# Editing a nanobody against a ribonuclease P protein

The target was the ribonuclease P protein component from the Parcubacteria group.

Target sequence: MSPVIARLSGEHNFLNIYRHGRRFKTSVAQLAYLRLKSEPTRVAVVVSKKISNLATKRNLYKRRLWACLRQQRQLLPVKGYNVIITALPAIKNLTYQELNREIEGLIAKLK

Starting nanobody, numbered sequentially rather than by an antibody scheme: QVQLVETGGGLVQPGGSLRLSCTASGFISRLSIMNWVRQAPGKGLEWLSGITVAFGDTYYADSVKGRFTISRDNAKNTLYLQMNSLQPDDTAVYFCAKLPLQLFFLLGNPSLFDYWGQGTQVTVSS

A model of the two together, with the target as the first chain:
């Protein structure tokens, strides 16, 4: 059975994270998150037009990030976080293995 | 479709003050940070200040903190920079620029901002 990671949506939720949450940045991605009491962990992945003007390319990077998240899902807290992962331009230069290692490091920051 | 137009630049004596305006034509998302950036002759871009559209939270570079004040009038869709105690080193072209809030961590790295105005010249000279 494939793991399902709950998706984060809604402007209010994004604004709450950016106003009240914590941020951590690497050379290839930013993690922004807000700690919750007992609600399920929800994740959004953002790839901006600055990385590529082509929607097909942005969707490719999004799919790669989601694949890494699913591979690392046992490390993701089941409850207690609203999470935004934002791709930076340098992500274009990574292999899947490198991206997967970066995502593992970001998930480790959730505490 | 969004256009940013700066006004209010000019010549001012050392120690003087100027107020810059940046009017946006079109919609500015609440998921935005509006910014002031300058470029002095022969130098790179320097981020000065930003304000979140949704919250009105303000941020300043150390080089201008205490002297410059950013503000925004939501009803007029206009961004302001009040500049006090101007010195010759403040001579530059001043730009307003928009950054998506998702990219907040890029404050201080203005080469990656989305939309820019054409700039307004500020000259501080005796």
């Amino acid at each position: 059975m494939s793991p399902v990671i709950a998706r984060l949506s809604g402007e209010h939720n994004f604004l709450n994270i950016y106003r009240h949450g914590r941020r951590f940045k690497t050379s290839v991605a930013q993690l922004a998150y807000l700690r919750l009491k007992s609600e399920p962990t929800r994740v959004a992945v953002v790839v901006s037009k600055k990385i590529s003007n082509l929607a097909t390319k942005r969707n490719l990077y999004k799919r790669r990030l989601w694949a890494c998240l699913r591979q690392q899902r046992q490390l993701l807290p089941v409850k207690g976080y609203n999470v935004i992962i934002t791709a930076l331009p340098a992500i274009k230069n990574l292999t899947y293995q490198e991206l997967n290692r970066e995502i593992e490091g970001l998930i480790a920051k959730l505490k | 479709q969004v256009q940013l137009v700066e006004t209010g630049g000019g010549l001012v004596q050392p120690g003087g003050s100027l107020r810059l305006s940046c009017t946006a034509s079109g919609f500015i998302s609440r998921l935005s940070i509006m910014n002031w950036v300058r470029q002095a002759p022969g130098k790179g871009l320097e981020w000065l200040s930003g304000i979140t559209v949704a919250f009105g939270d303000t941020y300043y570079a150390d080089s201008v903190k205490g002297r410059f004040t950013i503000s925004r009038d939501n009803a007029k869709n206009t961004l302001y920079l009040q500049m006090n105690s101007l010195q010759p080193d403040d001579t530059a072209v001043y730009f307003c620029a928009k950054l998506p809030l998702q990219l907040f961590f890029l404050l201080g790295n203005p080469s990656l901002f989305d939309y820019w105005g054409q700039g307004t010249q500020v000259t501080v000279s005796s």

All structures and changes in binding described here are computational predictions, not experimental observations.

1. The first round put isoleucine in place of Phe105, in the nanobody's CDR3. The starting design had no reliable placement on the target, so the phenylalanine had no assignable contacts. Predicted stability was essentially unchanged, and the starting sequence remained the working design. The variant could not be placed either, so the comparison said little about this position.

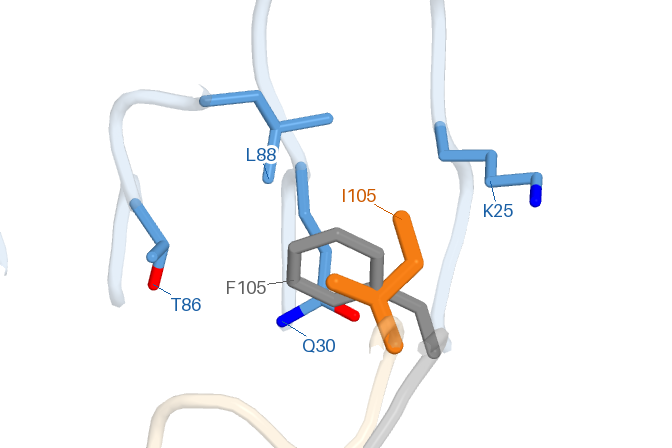
Isoleucine (orange) in place of Phe105 (gray), with target residues Lys25, Gln30, Thr86 and Leu88 in blue. These views use one predicted model apiece and draw its polar contacts as dashes; the text counts only contacts that most of the models share.

2. Next came phenylalanine in place of Gln102, another CDR3 residue with no definable partners. The edit was predicted to stabilize the complex and entered the working design. The nanobody now took a defined position, with the backbone of Phe102 hydrogen-bonded to target Gln30 and its ring against Val46 and Thr86 on the target's strands. A large hydrophobic group probably anchored the loop there in a way that a flexible, polar glutamine could not.

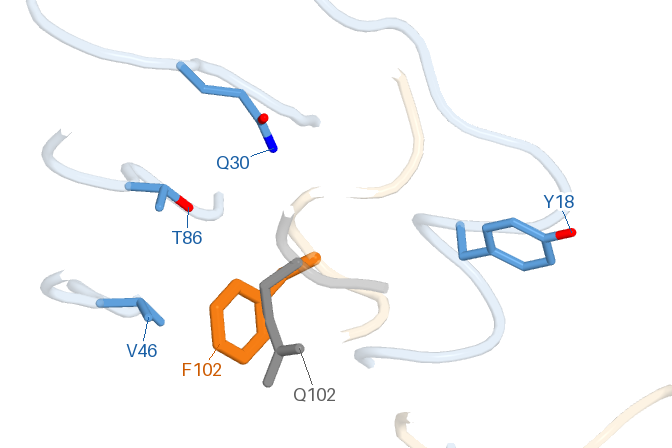
Phenylalanine in place of Gln102, with target Tyr18, Gln30, Val46 and Thr86.

3. Aspartate was tried in place of Asn109, a CDR3 residue that made no persistent contact with the target. The change was predicted to stabilize the complex and was carried forward. Asp109 also stayed clear of the target, although nanobody Leu106 gained a contact with target Leu88. Direct contacts did not explain the result; the negative charge may have adjusted the loop or complemented a target rich in lysine and arginine.

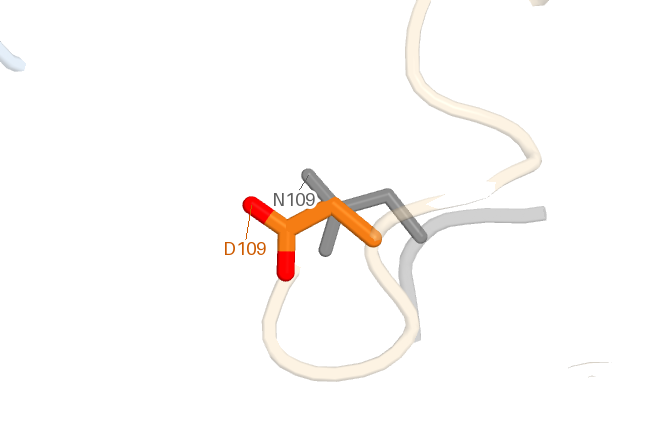
Aspartate in place of Asn109, with no target residue near enough to show.

4. In CDR2, arginine went in place of Phe55, whose ring lay against Leu15, Tyr18 and Arg19 on a target helix. This was predicted to destabilize the complex severely, and the working design kept its phenylalanine. The variant no longer had a credible binding position. Most likely the edit both removed nonpolar packing and brought a positive charge up against target Arg19.

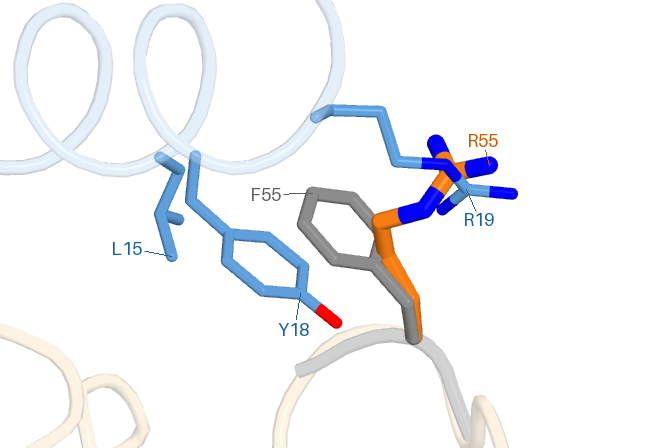
Arginine in place of Phe55, overlaid on the earlier design's pose, with target Leu15, Tyr18 and Arg19.

5. This round put tyrosine in place of Asp114, a CDR3 residue then without a regular partner on the target. The edit was predicted to destabilize the complex and was dropped. The tyrosine rested on target Lys50. Elsewhere, target Tyr18 gained nanobody Phe102 as a neighbor but lost its packing with Thr52 and Phe55 and its hydrogen bond with Asp57, all in CDR2. That rearrangement, or the loss of a negative charge near a lysine, may have outweighed the new contacts.

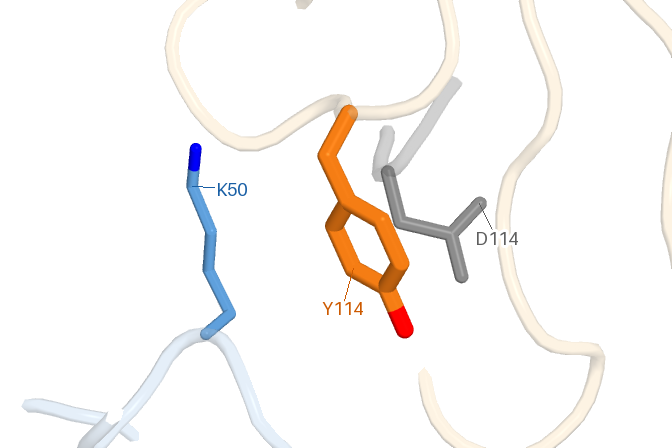
Tyrosine in place of Asp114, with target Lys50.

6. Leucine was tried in place of Phe105, which in the working design lay across the target's strand residues Arg23, Phe24, Lys25 and Gln30. The complex was predicted to be about as stable as before, and Phe105 stayed. Leucine reached the same residues, suggesting that a hydrophobic side chain could cover this surface without being aromatic.

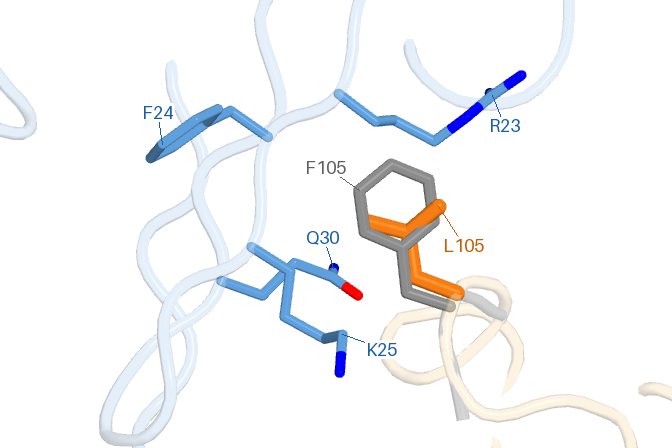
Leucine in place of Phe105, with target Arg23, Phe24, Lys25 and Gln30.

7. At the neighboring CDR3 position, tryptophan went in place of Phe104, which touched target Tyr18 and Arg23. The larger ring was predicted to destabilize the complex and was not kept. It met the same residues, and nanobody Phe105 picked up target Leu88, but the hydrogen bond from nanobody Asp57 to target Tyr18 disappeared. The extra bulk may have disturbed the fit around that tyrosine.

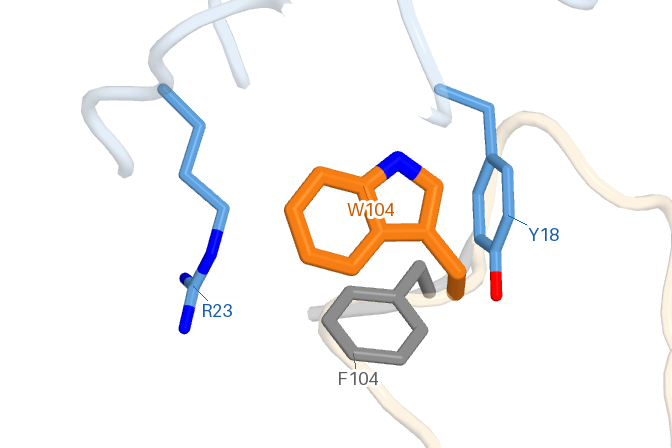
Tryptophan in place of Phe104, with target Tyr18 and Arg23.

8. Farther along CDR3, tyrosine was put in place of Leu112, which sat against target Pro89. The edit was predicted to stabilize the complex, and this variant became the working design. Tyr112 stayed on the proline, while nanobody Arg30, Leu103 and Asp114 gained contacts with target Leu15, Ser48 and Lys50, respectively. Arg30 gave up its salt bridge to target Glu11, and nanobody Thr52 and Asp57 let go of target Tyr18. Aromatic rings often stack well on proline, a plausible source of the gain, though the wider shifts could also have contributed.

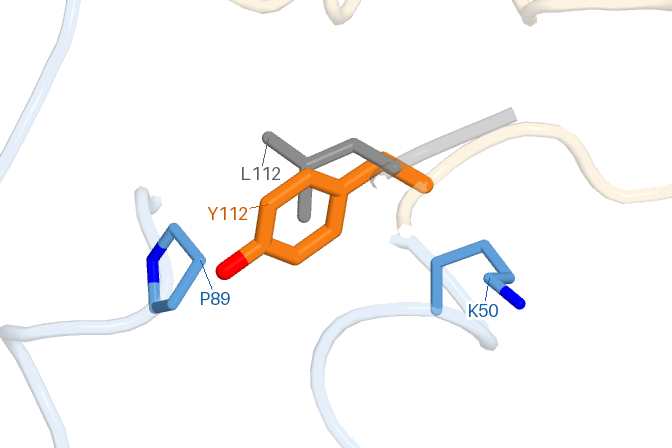
Tyrosine in place of Leu112, with target Lys50 and Pro89.

9. The next edit was phenylalanine in place of Leu106, a CDR3 residue in contact with target Leu88 and Pro89. Predicted stability hardly moved, so the working design retained leucine. The ring kept target Leu88 and exchanged Pro89 for Lys25. Nanobody Arg30 regained its salt bridge to target Glu11, Tyr112 took over from Asp114 against target Lys50, and Leu103 left target Ser48. These gains and losses apparently canceled.

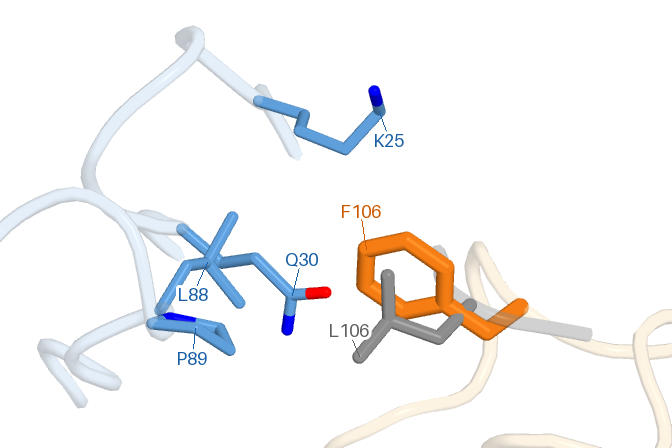
Phenylalanine in place of Leu106, with target Lys25, Gln30, Leu88 and Pro89.

10. Leucine went in place of Phe102, whose ring by now sat among target Phe14, Tyr18, Val46 and Ile84, with its backbone bonded to target Gln30. This was predicted to destabilize the complex greatly and was discarded. Leucine preserved the hydrogen bond but packed only against target Phe14. Nanobody Leu103 and Phe105 also lost contacts, while Thr52 and Asp57 returned to target Tyr18. The smaller side chain seemed unable to span the hydrophobic pocket between the target's helix and strands.

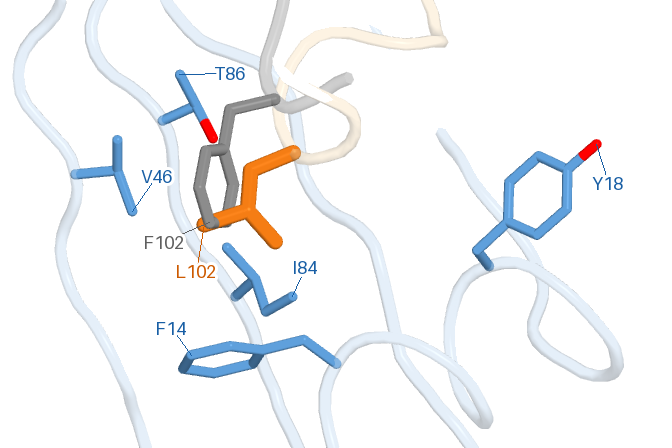
Leucine in place of Phe102, with target Phe14, Tyr18, Val46, Ile84 and Thr86.

11. In CDR1, histidine was tried in place of Leu31, which nestled against Glu11, Phe14 and Leu15 of the target helix. The prediction was a large destabilization, and Leu31 stayed. With histidine, the nanobody could not be positioned reliably. A polar ring was probably a poor match for the greasy patch formed by target Phe14 and Leu15.

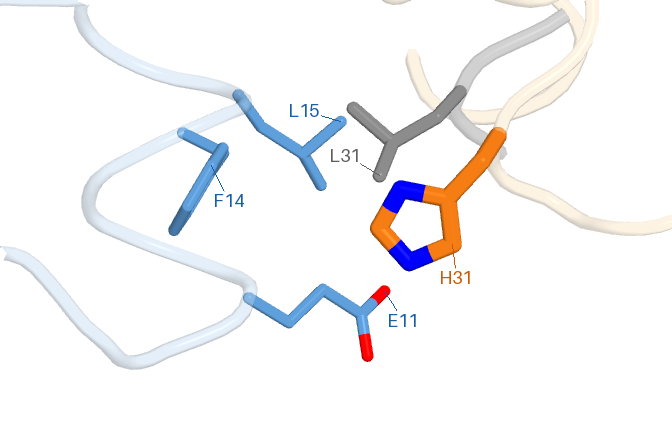
Histidine in place of Leu31, with target Glu11, Phe14 and Leu15.

12. Tyrosine in place of Phe55 added a hydroxyl to the ring lying on target Leu15, Tyr18 and Arg19. It was predicted to destabilize the complex and was set aside. The tyrosine kept those neighbors; nanobody Arg30 recovered its salt bridge to target Glu11, and Asp114 lost target Lys50. The contacts offered no clear explanation, though partly burying a hydroxyl could have carried a cost.

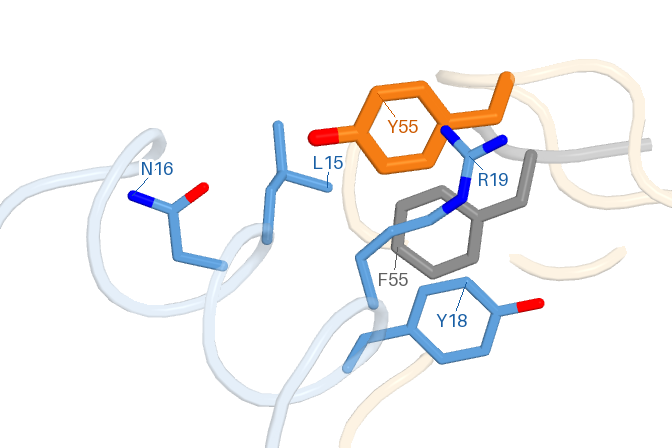
Tyrosine in place of Phe55, with target Leu15, Asn16, Tyr18 and Arg19.

13. The same exchange was made in CDR3, with tyrosine in place of Phe102, in the pocket lined by target Phe14, Tyr18, Val46 and Ile84. The modelled complex was destabilized, and the working design was unchanged. Tyr102 held the backbone bond to target Gln30 but lay against target Val46, Ser48 and Thr86, while nanobody Leu103 lost its contact with that serine. The hydroxyl probably steered the ring toward polar neighbors and away from the pocket's aromatic wall.

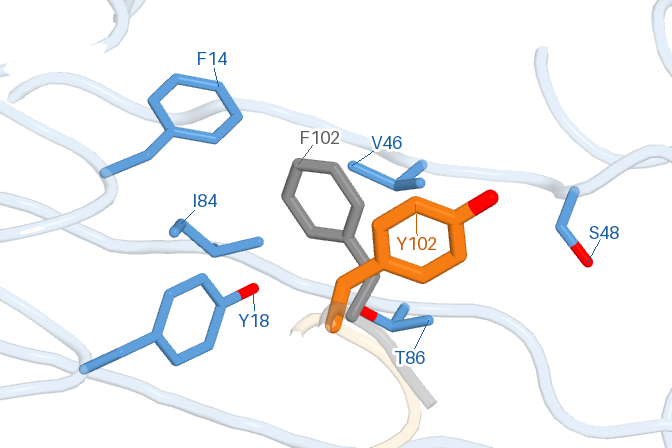
Tyrosine in place of Phe102, with target Phe14, Tyr18, Val46, Ser48, Ile84 and Thr86.

14. Proline was then put in place of Phe102, the occupant of that same pocket. The edit was predicted to destabilize the complex sharply and was rejected. The backbone bond to target Gln30 survived, but proline packed only on target Tyr18, which lost its contacts with nanobody Phe55 and Leu101. Proline presumably left the pocket largely empty and may have bent the loop as well. The hydrogen bond alone appeared insufficient.

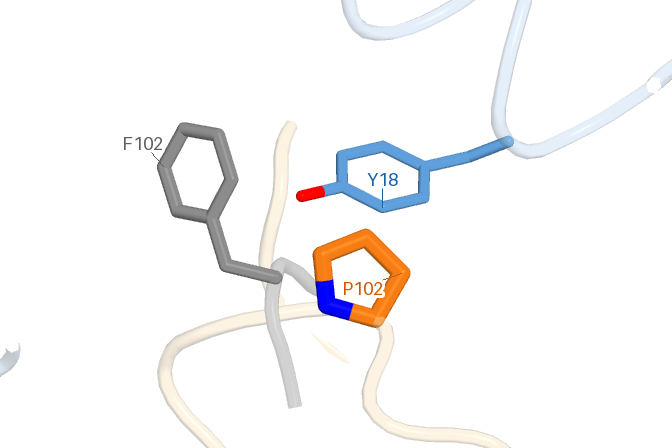
Proline in place of Phe102, with the earlier nanobody overlaid on the new pose and target Tyr18 shown.

15. Back in CDR2, isoleucine went in place of Phe55, against target Leu15, Tyr18 and Arg19. This was predicted to destabilize the complex, so phenylalanine was retained. Isoleucine touched the same residues, but the rest of the interface shifted. Among the changes, nanobody Gln1 gained a hydrogen bond to target Lys49, while Leu103 and Phe105 lost target Ser48 and Phe24, respectively. A compact, branched side chain probably covered the helix less well than a flat ring.

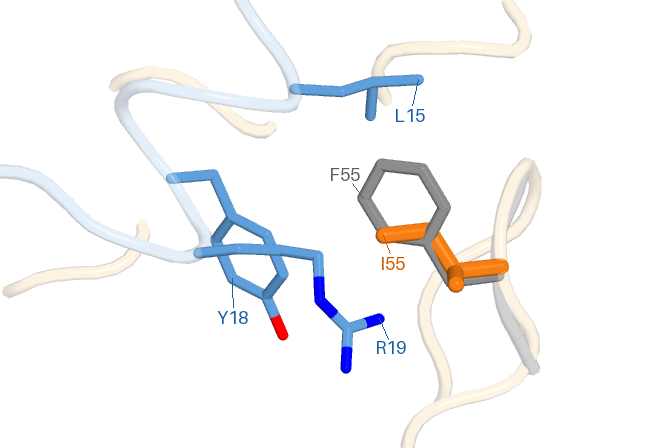
Isoleucine in place of Phe55, with the earlier nanobody overlaid on the new pose beside target Leu15, Tyr18 and Arg19.

16. Leucine in place of Phe55 changed the same contact with target Leu15, Tyr18 and Arg19. It too was predicted to destabilize the complex and was not adopted. Leucine kept those partners, and nanobody Thr52 and Asp57 rejoined target Tyr18, but CDR3 lost the same contacts as with isoleucine. Hydrophobicity alone did not seem enough here; the variants together pointed to a preference for a flat, wholly nonpolar ring.

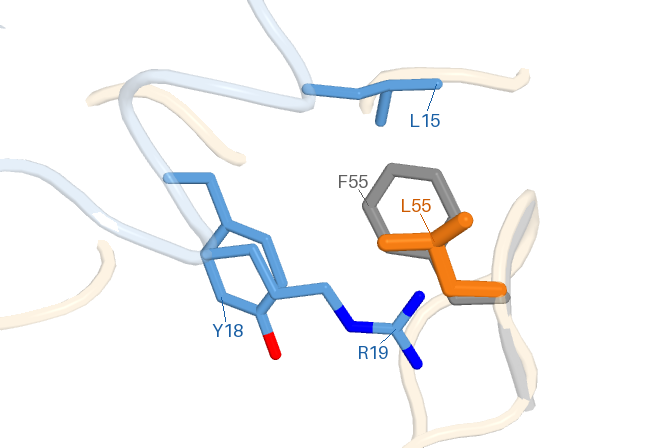
Leucine in place of Phe55, with the earlier nanobody overlaid on the new pose beside target Leu15, Tyr18 and Arg19.

17. Aspartate was tried in place of Tyr112, the CDR3 ring resting on target Pro89. A large destabilization was predicted, and the tyrosine stayed. Asp112 left the proline and formed a salt bridge with target Lys50, while nanobody Phe55, Leu103 and Leu106 lost target Tyr18, Ser48 and Leu88, respectively. The ion pair, probably weakened by surrounding water, apparently could not repay the lost packing.

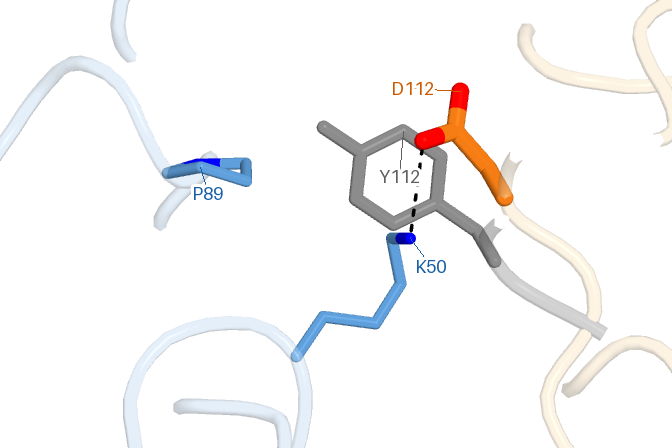
Aspartate in place of Tyr112, with target Lys50 and Pro89.

18. Glutamine went in place of Asp114, which now lay against target Lys50. The edit was predicted to destabilize the complex and was dropped. Glutamine only grazed target Lys49, and nanobody Phe55 and Leu106 lost target Tyr18 and Leu88, although Arg30 paired again with target Glu11. As with tyrosine at this position, the likely cost was removing a negative charge near the target's lysines, even though Asp114 had formed no salt bridge.

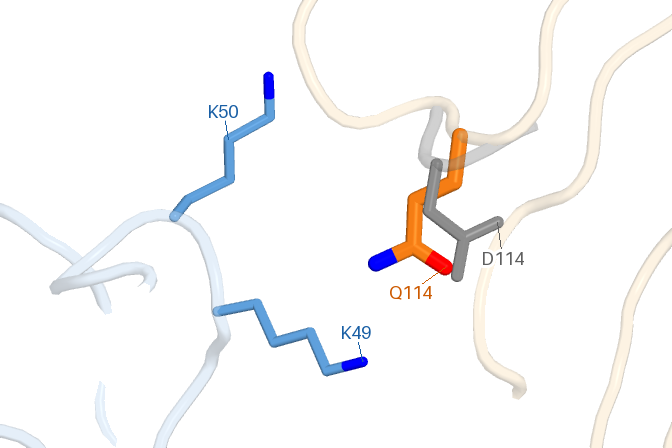
Glutamine in place of Asp114, with target Lys49 and Lys50.

19. In CDR1, glycine was put in place of Arg30, which leaned on target Leu15. The edit was predicted to be roughly neutral, and the working design kept arginine. The glycine backbone and nanobody Ser29 both hydrogen-bonded to target Glu11, while target Lys50 lost its backbone bond with nanobody Ser111 and its contact with Asp114. The arginine side chain seemed dispensable, perhaps because the new bonds offset the losses.

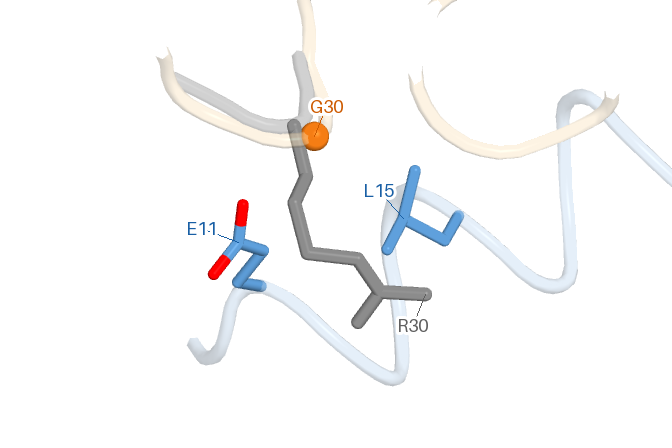
Glycine in place of Arg30, with target Glu11 and Leu15.

The best design overall was the one from round 8, carrying phenylalanine in place of Gln102, aspartate in place of Asn109 and tyrosine in place of Leu112. Its complex was predicted to be far more stable than that of the starting nanobody, with moderate confidence in the modelled interface.

Final sequence: QVQLVETGGGLVQPGGSLRLSCTASGFISRLSIMNWVRQAPGKGLEWLSGITVAFGDTYYADSVKGRFTISRDNAKNTLYLQMNSLQPDDTAVYFCAKLPLFLFFLLGDPSYFDYWGQGTQVTVSS

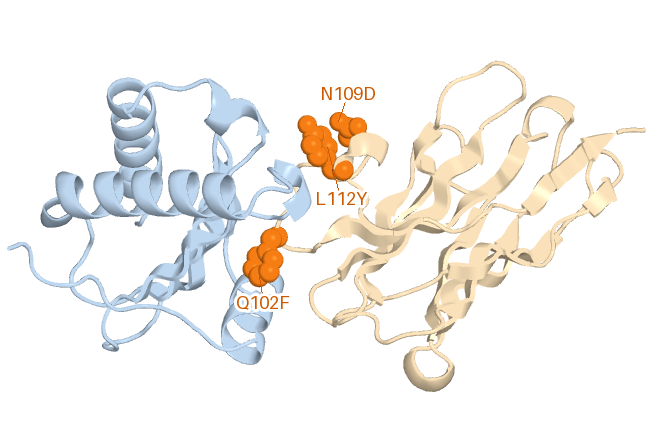
The whole final complex, with the target in pale blue, the nanobody in pale orange and the side chains that differ from the start as orange spheres.

The predictions favored a binder that laid well-fitted hydrophobic side chains across the target's helix and adjoining strands. Central to this was phenylalanine at nanobody position 102, filling the pocket of target Phe14, Tyr18, Val46 and Ile84 while its backbone bonded to target Gln30. Along the helix, they favored leucine over histidine at nanobody position 31 and an unsubstituted phenyl ring at 55. They also preferred tyrosine at 112, against target Pro89, and aspartate at both 109 and 114, the latter beside target Lys50. There was more freedom at nanobody positions 105 and 106, where leucine and phenylalanine served about equally, and at 30, which tolerated glycine.

The edits to avoid, by these predictions, were those that shrank the ring at nanobody position 55 or 102 or added a hydroxyl to it, brought polarity or charge to 31 or 55, enlarged Phe104 to tryptophan, or neutralized Asp114. Negative charge was not favored everywhere on this basic target: at nanobody position 112, aromatic packing was strongly preferred over a new salt bridge.